Variants of an antibody Fv against a Bacteroidota pesticidal crystal protein domain-containing protein

The starting design is an antibody Fv whose loops rest against helices of a pesticidal crystal protein domain-containing protein from Bacteroidota.

Target, possibly a single domain of that protein: MSTQQRVINQLKEDLASSNDTVITKALTKTRSKGNEYLIDPLIELYKTTKNSKIKEEIKSIFSELKNKDIIDFILPQLREGGNEVKELILFSIWSSGIDMTDHIPELIEASCSGDYMVILEALTVLENLEGPFNEDDLFQANTLLQQYLYEAEESKEKELIKSMHDIVLEFGEKY

Starting design: VH: QVQLVQSGAEVKKPGASVKVSCKASGYTFTSYLIHWVRQAPGQGLEWMGYIKADGAYIKYNEKFRGKATMTSDTSASTAYMELSSLRSDDTAVYYCARAPFVRGYFDYWGQGTTVTVSS VL: DIVMTQSPSTLSASVGDRVTITCKASQDINYLLAWYQQKPGKAPKLLISDANKLQSGVPSRFSGSGSGTEFTLTISSLQPDDFATYFCQQGYFDPLTFGQGTKLEIK

Predicted starting complex, target first:
């Protein structure tokens, strides 16, 4: 077992502790010694902790992700997670500069199943994308958005989805 | 450099109209919203609404619906706000300001246009 | 409408002081809060977005914190250029609303 694997295994154990002091020390170490295999343990801690300082620290960690392989670890959580998790993941994507150019349908699917904050975070990700974009992805995204807009009652969520639809249409006009 | 340049000060009589212009430069005009914010003398800031620069979407603060009309001219990179049926309590500095679609925070502001309504 | 309440309304301080301005929202606005500086006769200037994100070109002595309903703007070591009026603004729901302002004056 490598030294790195031992450190990661110890961090996983400490992040699952019932002792907030142990958790706080582990979060500090995660910034310098962590890797992508801590994503799921951190998300689980984020969902279960009652300590607002721990939640804020996790969010801060997620705002500074640097590993290019991280997208393979956060996309499953974006697809399967509840609103709190979707919000965290989407915040992480735009805060960390993770490129979602090839994942527009996943942003749109998360938005169409999300609450107000999920849609707002996904819009933030989408607005920062530069392209070029895959034509089939844009067609799929447009189809999902049109279905949502046809079925949804007027709401603040629907107004955000209208803005999202405009952005996707503009992406299609450029390419 | 991002810049918003507004038309000059206006003095109007009650019942008149005024059209304030806001010319944008240094960025892709159609990629942002233009918001309008007013500040009455000695008072705070009050959001009036926004227009998407291509005119596709307009949203008014309900307080100003029917008073303000927002338009844009993409070929001139210019947004406009017209105030109708002016009253003395419409006297204020009117600002245009830029925001991205998603965040209603104003990273660049025009210099302001003073509209004075006096009999 | 979401009411934004700032305190204090006026703050007297000396160069070098640490000052804190508080903004309270009438409902939970998550982190969707901005801070502006305005000097007499000039447009507001954005200092901080998203509660704590310092804008490019703004001195690092400015910082923001908070979430939910309570937010703070802190100036760690007050400089002469910092005497101005400060506004918070929520970006959560339309209509967008501003705090009433805090005037920071030289003591």
């Amino acid at each position: 077992m490598s030294t790195q694997q031992r450190v990661i295994n110890q961090l996983k154990e400490d992040l699952a502790s019932s002792n907030d002091t142990v958790i706080t020390k582990a979060l500090t170490k995660t910034r310098s010694k962590g890797n992508e295999y801590l994503i799921d343990p951190l998300i689980e801690l984020y969902k279960t902790t009652k300590n607002s300082k721990i939640k804020e620290e996790i969010k801060s960690i997620f705002s500074e992700l640097k590993n290019k392989d991280i997208i393979d670890f956060i996309l499953p959580q974006l697809r399967e997670g509840g609103n709190e998790v979707k919000e965290l993941i989407l915040f992480s994507i735009w805060s960390s500069g993770i490129d979602m150019t090839d994942h527009i349908p996943e942003l749109i699917e998360a938005s169409c199943s999300g609450d107000y904050m999920v849609i707002l975070e996904a819009l933030t990700v989408l607005e920062n994308l530069e392209g070029p974009f895959n034509e089939d992805d844009l067609f799929q995204a447009n189809t999902l958005l049109q279905q949502y807009l046809y079925e949804a009652e007027e709401s603040k969520e629907k107004e955000l989805i209208k803005s999202m639809h405009d952005i996707v249409l503009e992406f299609g006009e450029k390419y | 450099q991002v810049q918003l340049v507004q038309s000059g000060a206006e003095v109007k009589k009650p019942g008149a109209s005024v059209k304030v212009s806001c010319k944008a430069s240094g960025y892709t005009f159609t990629s942002y919203l233009i918001h309008w914010v007013r500040q009455a003398p000695g008072q705070g800031l009050e959001w009036m609404g926004y227009i998407k620069a291509d005119g596709a979407y307009i949203k008014y603060n309900e307080k100003f619906r029917g008073k303000a009309t927002m338009t844009s001219d993409t070929s001139a990179s210019t947004a406009y706000m017209e105030l109708s049926s002016l009253r003395s309590d419409d006297t204020a500095v009117y600002y245009c300001a830029r925001a991205p679609f998603v965040r209603g925070y104003f990273d660049y502001w025009g210099q302001g246009t003073t509209v004075t309504v006096s009999s | 409408d979401i009411v934004m309440t700032q305190s204090p309304s006026t703050l007297s301080a000396s160069v070098g002081d640490r000052v804190t301005i508080t903004c309270k929202a009438s409902q939970d606005i998550n982190y969707l809060l901005a801070w502006y500086q305005q000097k007499p006769g000039k447009a507001p200037k954005l200092l901080i977005s998203d509660a704590n994100k310092l804008q490019s070109g703004v001195p690092s002595r400015f910082s923001g914190s908070g979430s939910g309903t309570e937010f703070t703007l802190t100036i760690s070591s007050l400089q002469p250029d910092d005497f101005a009026t400060y506004f918070c603004q929520q970006g959560y729901f339309d209509p967008l609303t501003f705090g009433q302002g805090t005037k920071l004056e030289i003591k």

Numbering runs sequentially along each chain. In CDR-H3, heavy-chain Phe101, Val102 and Arg103 meet the target between Glu121 and Glu127. Light-chain Leu32, Tyr92 and Phe93 together cover target Tyr116, Met117 and Leu120, while heavy-chain Lys52 pairs with target Glu170. Structures and binding effects alike are computed by a model, not measured. Each mutant is made from, and compared with, the best design so far, called the working design.

1. Heavy-chain Lys59 is mutated to His. The lysine forms a salt bridge with target Glu159, although it also lies near the like-charged target Lys156. Computed binding goes down sharply, and the starting design stays. The mutant cannot be placed reliably on the target. Histidine, shorter and mostly uncharged, probably fails to sustain the salt bridge.

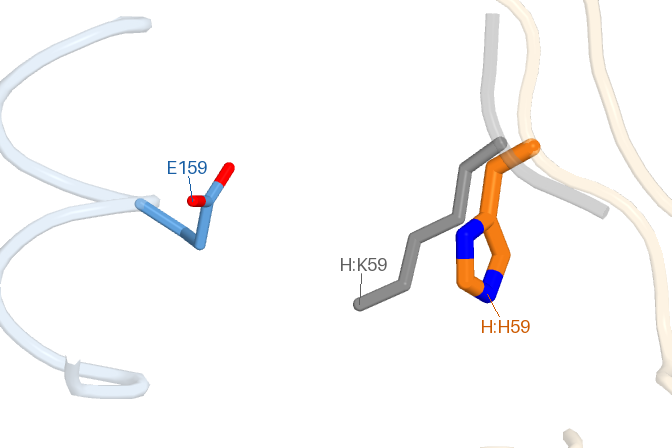
Heavy-chain Lys59 (gray) to His (orange), with target Glu159 in blue. The close-ups each come from a single predicted structure, whose polar contacts are dashed; the text counts only contacts that most of the models share.

2. This mutant combines heavy-chain Pro100 to His with light-chain Asp50 to Thr. The proline only grazes target Glu127, as the aspartate does target Trp94. By the score the pair is far inferior, and it is dropped. No dependable pose emerges, and such faint original contacts do not explain the loss.

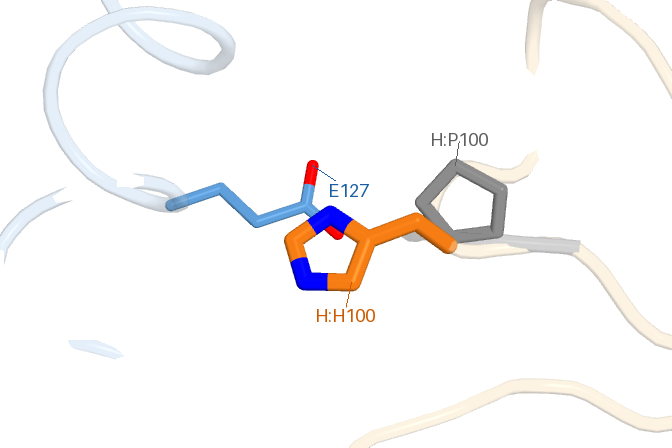
Heavy-chain Pro100 to His near target Glu127, overlaid on the earlier pose.

3. Heavy-chain Arg103 to Ala is paired with light-chain Asn30 to Tyr. The arginine makes a salt bridge with target Glu121 and a hydrogen bond to Thr124; the asparagine hydrogen-bonds to target Glu87 and rests against Met117. Computed binding goes far down, so neither is kept. The mutant's placement is uncertain. Losing the charge pair and crowding by tyrosine are both plausible causes.

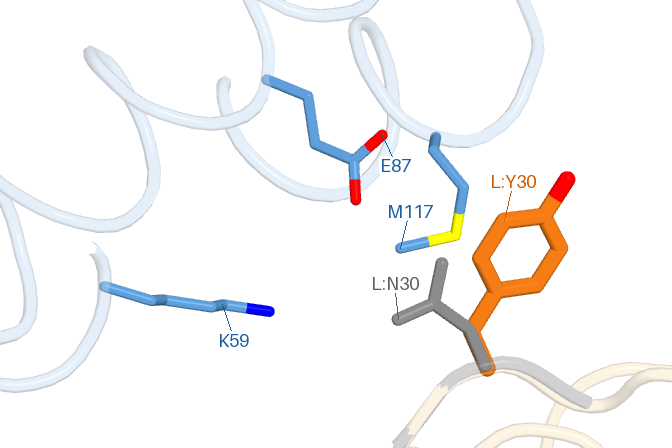
Light-chain Asn30 to Tyr in the earlier pose, with target Lys59, Glu87 and Met117.

4. The same positions change again, heavy-chain Arg103 to Gly and light-chain Asn30 to Ile, replacing partners of target Glu121 and Glu87. The mutant is much inferior by the score and is set aside. It too lacks a convincing pose, perhaps because neither new side chain can hydrogen-bond to a glutamate.

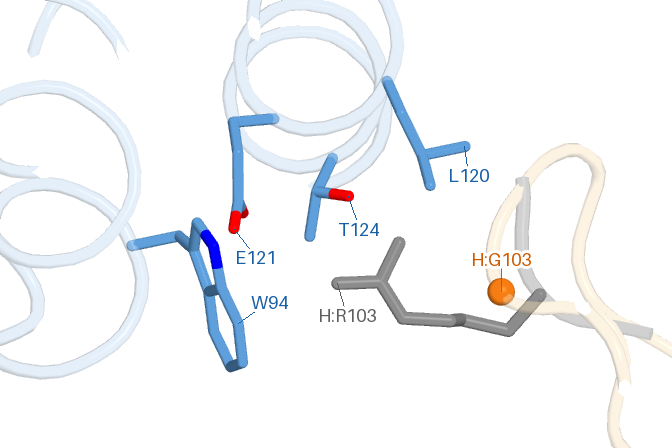
Heavy-chain Arg103 to Gly in the earlier pose, with target Trp94, Leu120, Glu121 and Thr124.

5. Heavy-chain Pro100 to Arg alters the residue that brushes target Glu127. Computed binding goes up, and this becomes the working design. The arginine hydrogen-bonds to the backbone of target Glu127, and the pose shifts. Heavy-chain Phe101 gains packing against target Thr124 and Asn128, and heavy-chain Arg103 against target Leu120, while heavy-chain Val102 and light-chain Leu32 lose some packing. The benefit may come from a long hydrogen-bond donor where proline offers none, together with the reseated loop.

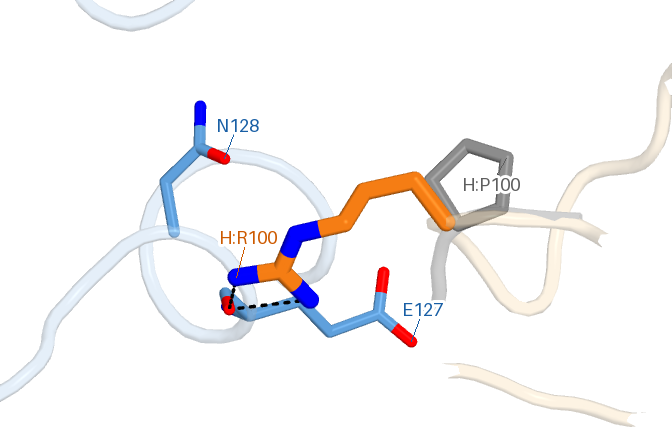
Heavy-chain Pro100 to Arg near target Glu127 and Asn128, with the old binder overlaid on the new pose.

6. Heavy-chain Arg103 is mutated to Gln. The arginine now lies against target Trp94, Leu120 and Thr124 while pairing with Glu121. Computed binding goes down steeply, and arginine is retained. Glutamine finds no lasting contact, and the Fv adopts a different pose. Polarity alone therefore seems insufficient without arginine's charge and reach.

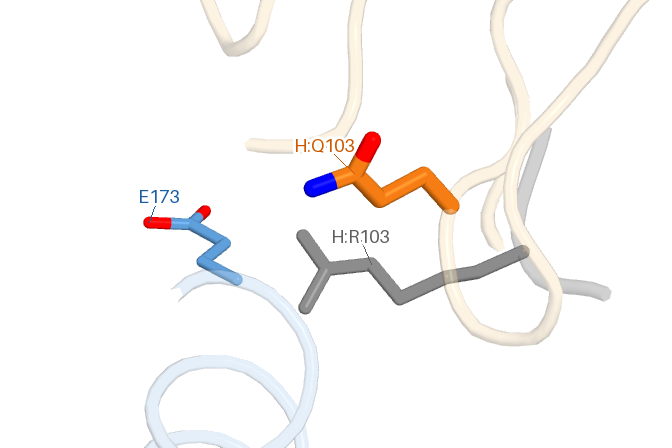
Heavy-chain Arg103 to Gln with target Glu173, the old binder superimposed on the new pose.

7. Heavy-chain Phe101 to Pro replaces a ring that contacts target Thr124, Glu127 and Asn128. The score is about level, and the working design stands. Proline packs only against target Glu127, but heavy-chain Arg100 gains a salt bridge to that glutamate and a hydrogen bond to target Asn128. These may offset the lost packing.

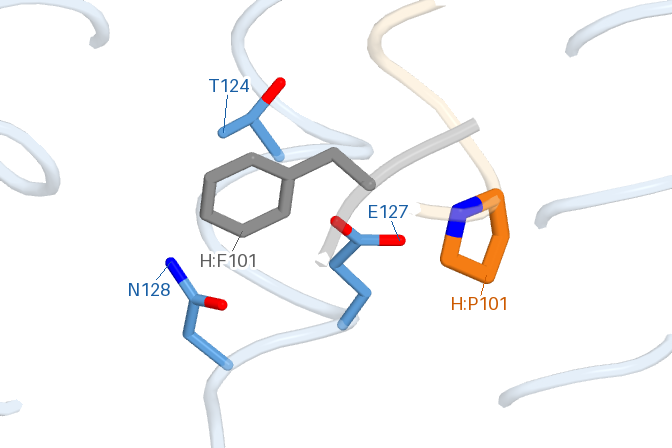
Heavy-chain Phe101 to Pro beside target Thr124, Glu127 and Asn128.

8. Light-chain Phe93, which sits against target Tyr116 and Lys156, is mutated to Leu. The result is superior by the score and is carried forward. Leucine keeps both contacts, and heavy-chain Val102 regains packing against target Leu123. A smaller hydrophobic side chain may let the Fv settle more closely, although the local contacts give no clear reason.

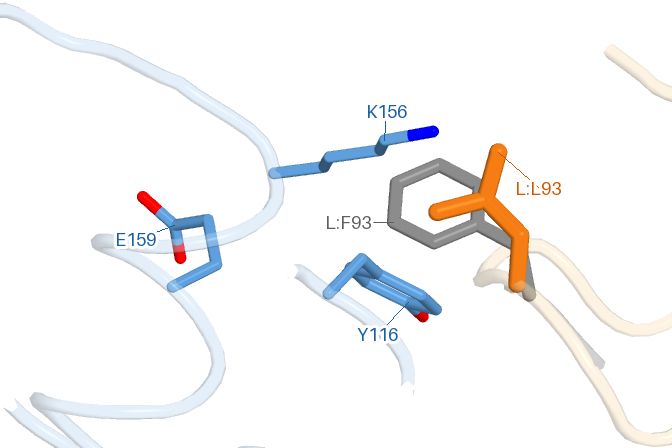
Light-chain Phe93 to Leu with target Tyr116, Lys156 and Glu159.

9. Heavy-chain Arg103 to Ile puts a branched hydrocarbon where arginine bonds to target Glu121 and Thr124 and packs against Trp94 and Leu120. A large fall in computed binding leaves the working design unchanged. No trustworthy pose is found. Isoleucine offers nonpolar surface but cannot pair with the glutamate, which is the likely shortcoming.

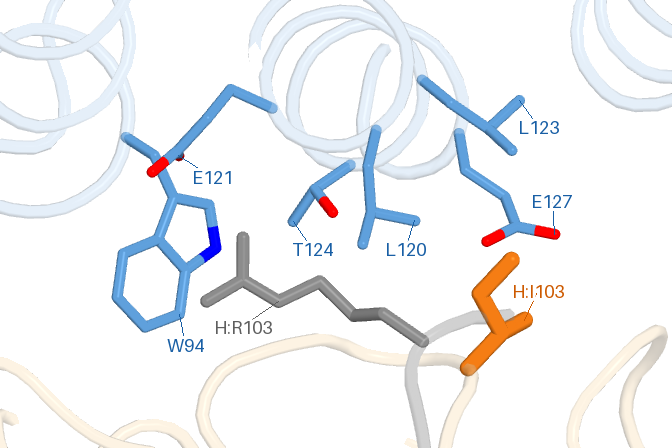
Heavy-chain Arg103 to Ile among target Trp94, Leu120, Glu121 and Thr124.

10. Light-chain Tyr92 is mutated to Val. The tyrosine packs against target Tyr116 and Met117 and makes a backbone hydrogen bond to the former. This mutant proves far inferior by the score and is discarded. Valine scarcely reaches target Tyr116, the pose shifts, and heavy-chain Tyr57 and Phe101 lose packing despite new contacts elsewhere. The broad ring probably helps to seat the whole Fv.

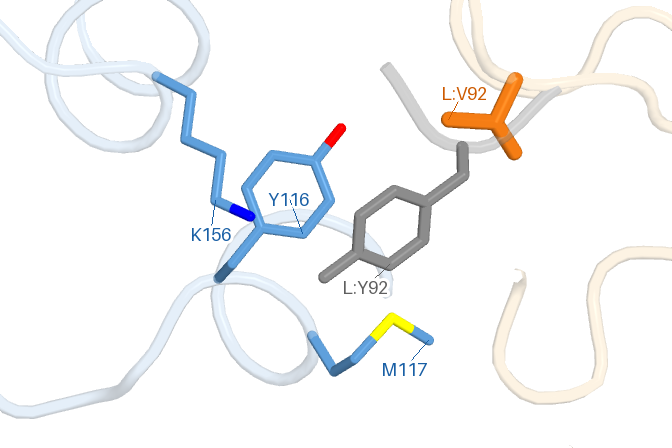
Light-chain Tyr92 to Val near target Tyr116, Met117 and Lys156.

11. Heavy-chain Phe101 to Leu accompanies light-chain Asn30 to Ser. The phenylalanine touches target Thr124, Glu127 and Asn128, and the asparagine target Glu87 and Met117. Computed binding goes up, and both join the working design. Leucine packs against target Glu127 and makes a backbone hydrogen bond to it; serine keeps target Met117 but loses the bond to Glu87. Heavy-chain Arg100 and Lys52 gain salt bridges to target Glu127 and Glu170, respectively. Smaller side chains may allow better charge pairing, but neither mutation can be credited alone.

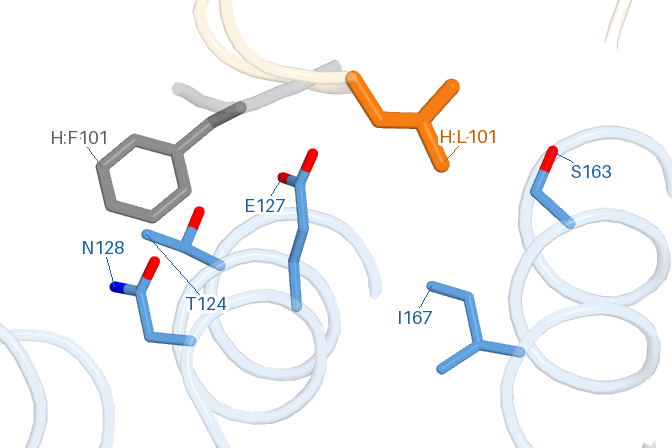
Heavy-chain Phe101 to Leu with target Thr124, Glu127, Asn128, Ser163 and Ile167.

12. Heavy-chain Arg103 to Gly, now on its own, removes the side chain that meets target Trp94, Leu120, Glu121 and Thr124. Computed binding goes down greatly, and the mutation is rejected. Glycine holds no stable contact, and the Fv sits differently, suggesting that arginine anchors its orientation.

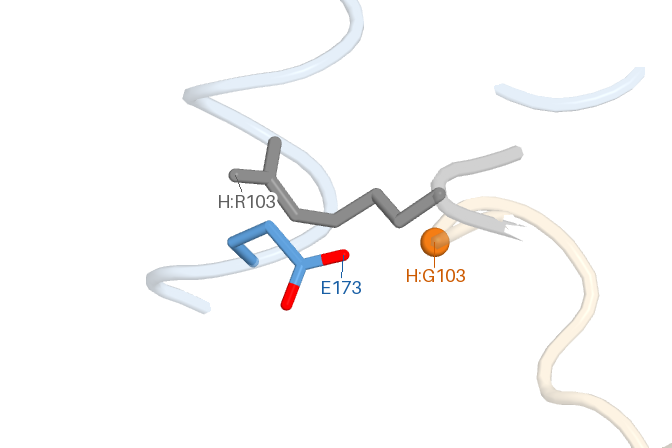
Heavy-chain Arg103 to Gly with target Glu173, the old binder overlaid on the new pose.

13. Light-chain Lys53, which has no consistent contact with the target, is mutated to Met. Computed binding is essentially unchanged, so lysine stays. Methionine reaches target Phe91, and light-chain Tyr31 gains a hydrogen bond to target Glu87. Methionine suits an aromatic neighbor, but this contact may be too peripheral to matter.

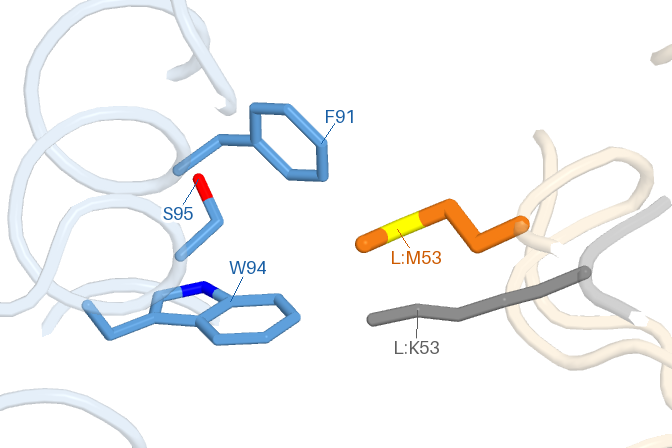
Light-chain Lys53 to Met near target Phe91, Trp94 and Ser95.

14. Heavy-chain Arg100 to Lys is combined with light-chain Ser30 to Ile. The arginine engages both backbone and side chain of target Glu127 and hydrogen-bonds to Asn128; the serine touches target Met117. The pair is inferior by a wide margin in the score and is not kept. Lysine retains the backbone bond and packing but loses the salt bridge and the bond to target Asn128. Isoleucine still touches target Met117, while light-chain Tyr92 loses that contact and its bond to target Tyr116. Either disturbance could be responsible.

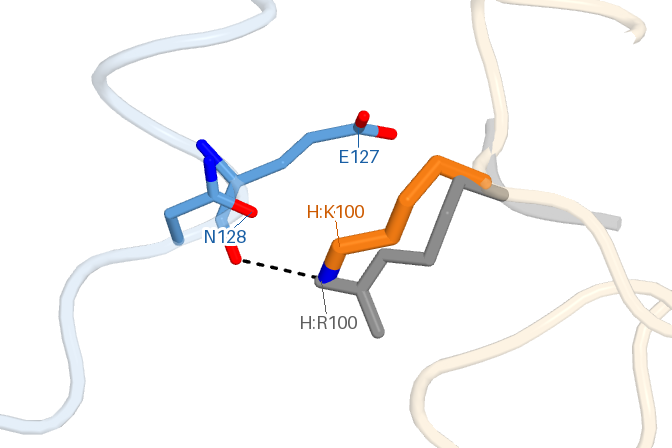
Heavy-chain Arg100 to Lys beside target Glu127 and Asn128.

15. Heavy-chain Tyr57 to Thr shortens a side chain that leans on target Asp166. The two designs score about alike, and tyrosine remains. Threonine makes only glancing contact with the aspartate, so the ring's packing appears to contribute little.

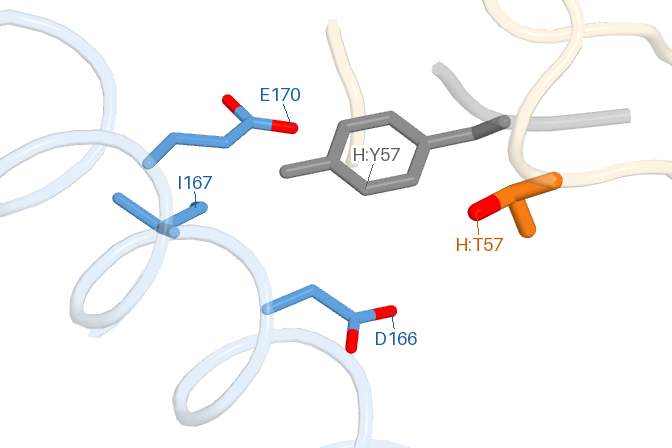
Heavy-chain Tyr57 to Thr with target Asp166, Ile167 and Glu170.

16. Two heavy-chain mutations come together, Arg100 to Lys and Leu101 to Pro. Both old residues pack against and hydrogen-bond to target Glu127, and the arginine also reaches target Asn128. Computed binding goes down, and the working design is retained. Both new residues merely skim the glutamate. Lysine has fewer hydrogen-bond donors than arginine, and proline lacks a backbone NH, so both may loosen the loop's hold.

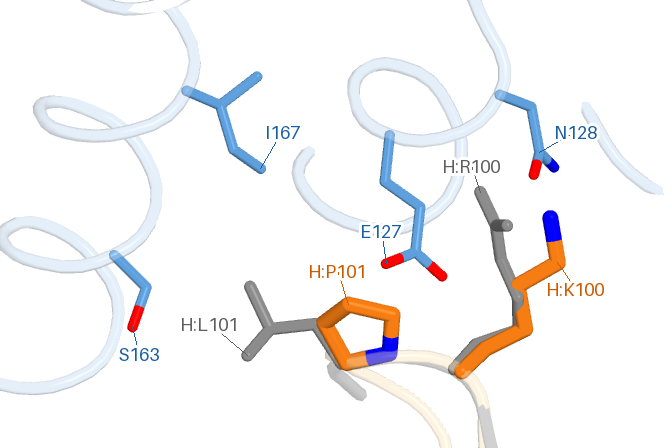
Heavy-chain Arg100 to Lys and Leu101 to Pro, with target Glu127, Asn128, Ser163 and Ile167.

The best design overall is mutant 11, which carries heavy-chain Pro100 to Arg and Phe101 to Leu, with light-chain Asn30 to Ser and Phe93 to Leu. It is far superior to the start by the score, and its interface is predicted with confidence.

Final design: VH: QVQLVQSGAEVKKPGASVKVSCKASGYTFTSYLIHWVRQAPGQGLEWMGYIKADGAYIKYNEKFRGKATMTSDTSASTAYMELSSLRSDDTAVYYCARARLVRGYFDYWGQGTTVTVSS VL: DIVMTQSPSTLSASVGDRVTITCKASQDISYLLAWYQQKPGKAPKLLISDANKLQSGVPSRFSGSGSGTEFTLTISSLQPDDFATYFCQQGYLDPLTFGQGTKLEIK

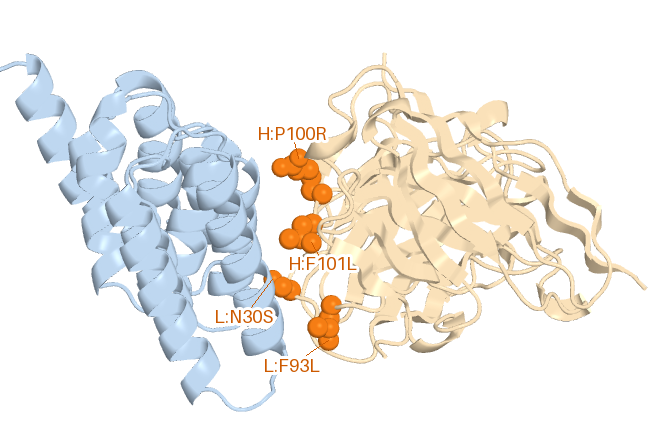
The final complex, with the target pale blue, the binder pale orange and side chains that differ from the start as orange spheres.

Against this target, the predictions favor two arginines in CDR-H3. Heavy-chain Arg103 pairs with target Glu121 while lying against Trp94, Leu120 and Thr124, and heavy-chain Arg100 holds target Glu127 and Asn128. Hydrophobic heavy-chain Leu101 and Val102 fill the space between them, with no apparent need for an aromatic ring at 101. Heavy-chain Lys52 and light-chain Tyr31 supply further partners for target glutamates.

Over target Tyr116, Met117 and Leu120, the predictions favor a light-chain surface with a large aromatic residue at 92, flanked by leucines at 32 and 93. A small residue at light-chain 30 seems preferable, although that position is never changed alone. Extra packing at light-chain 53 or heavy-chain 57 brings little predicted benefit.

The changes to avoid, by the score, are shorter, uncharged residues at heavy-chain 103, valine at light-chain 92, and histidine at heavy-chain 59. Lysine or histidine at heavy-chain 100 and bulky residues at light-chain 30 also look unfavorable, with the caution that the evidence for these comes only from double mutants.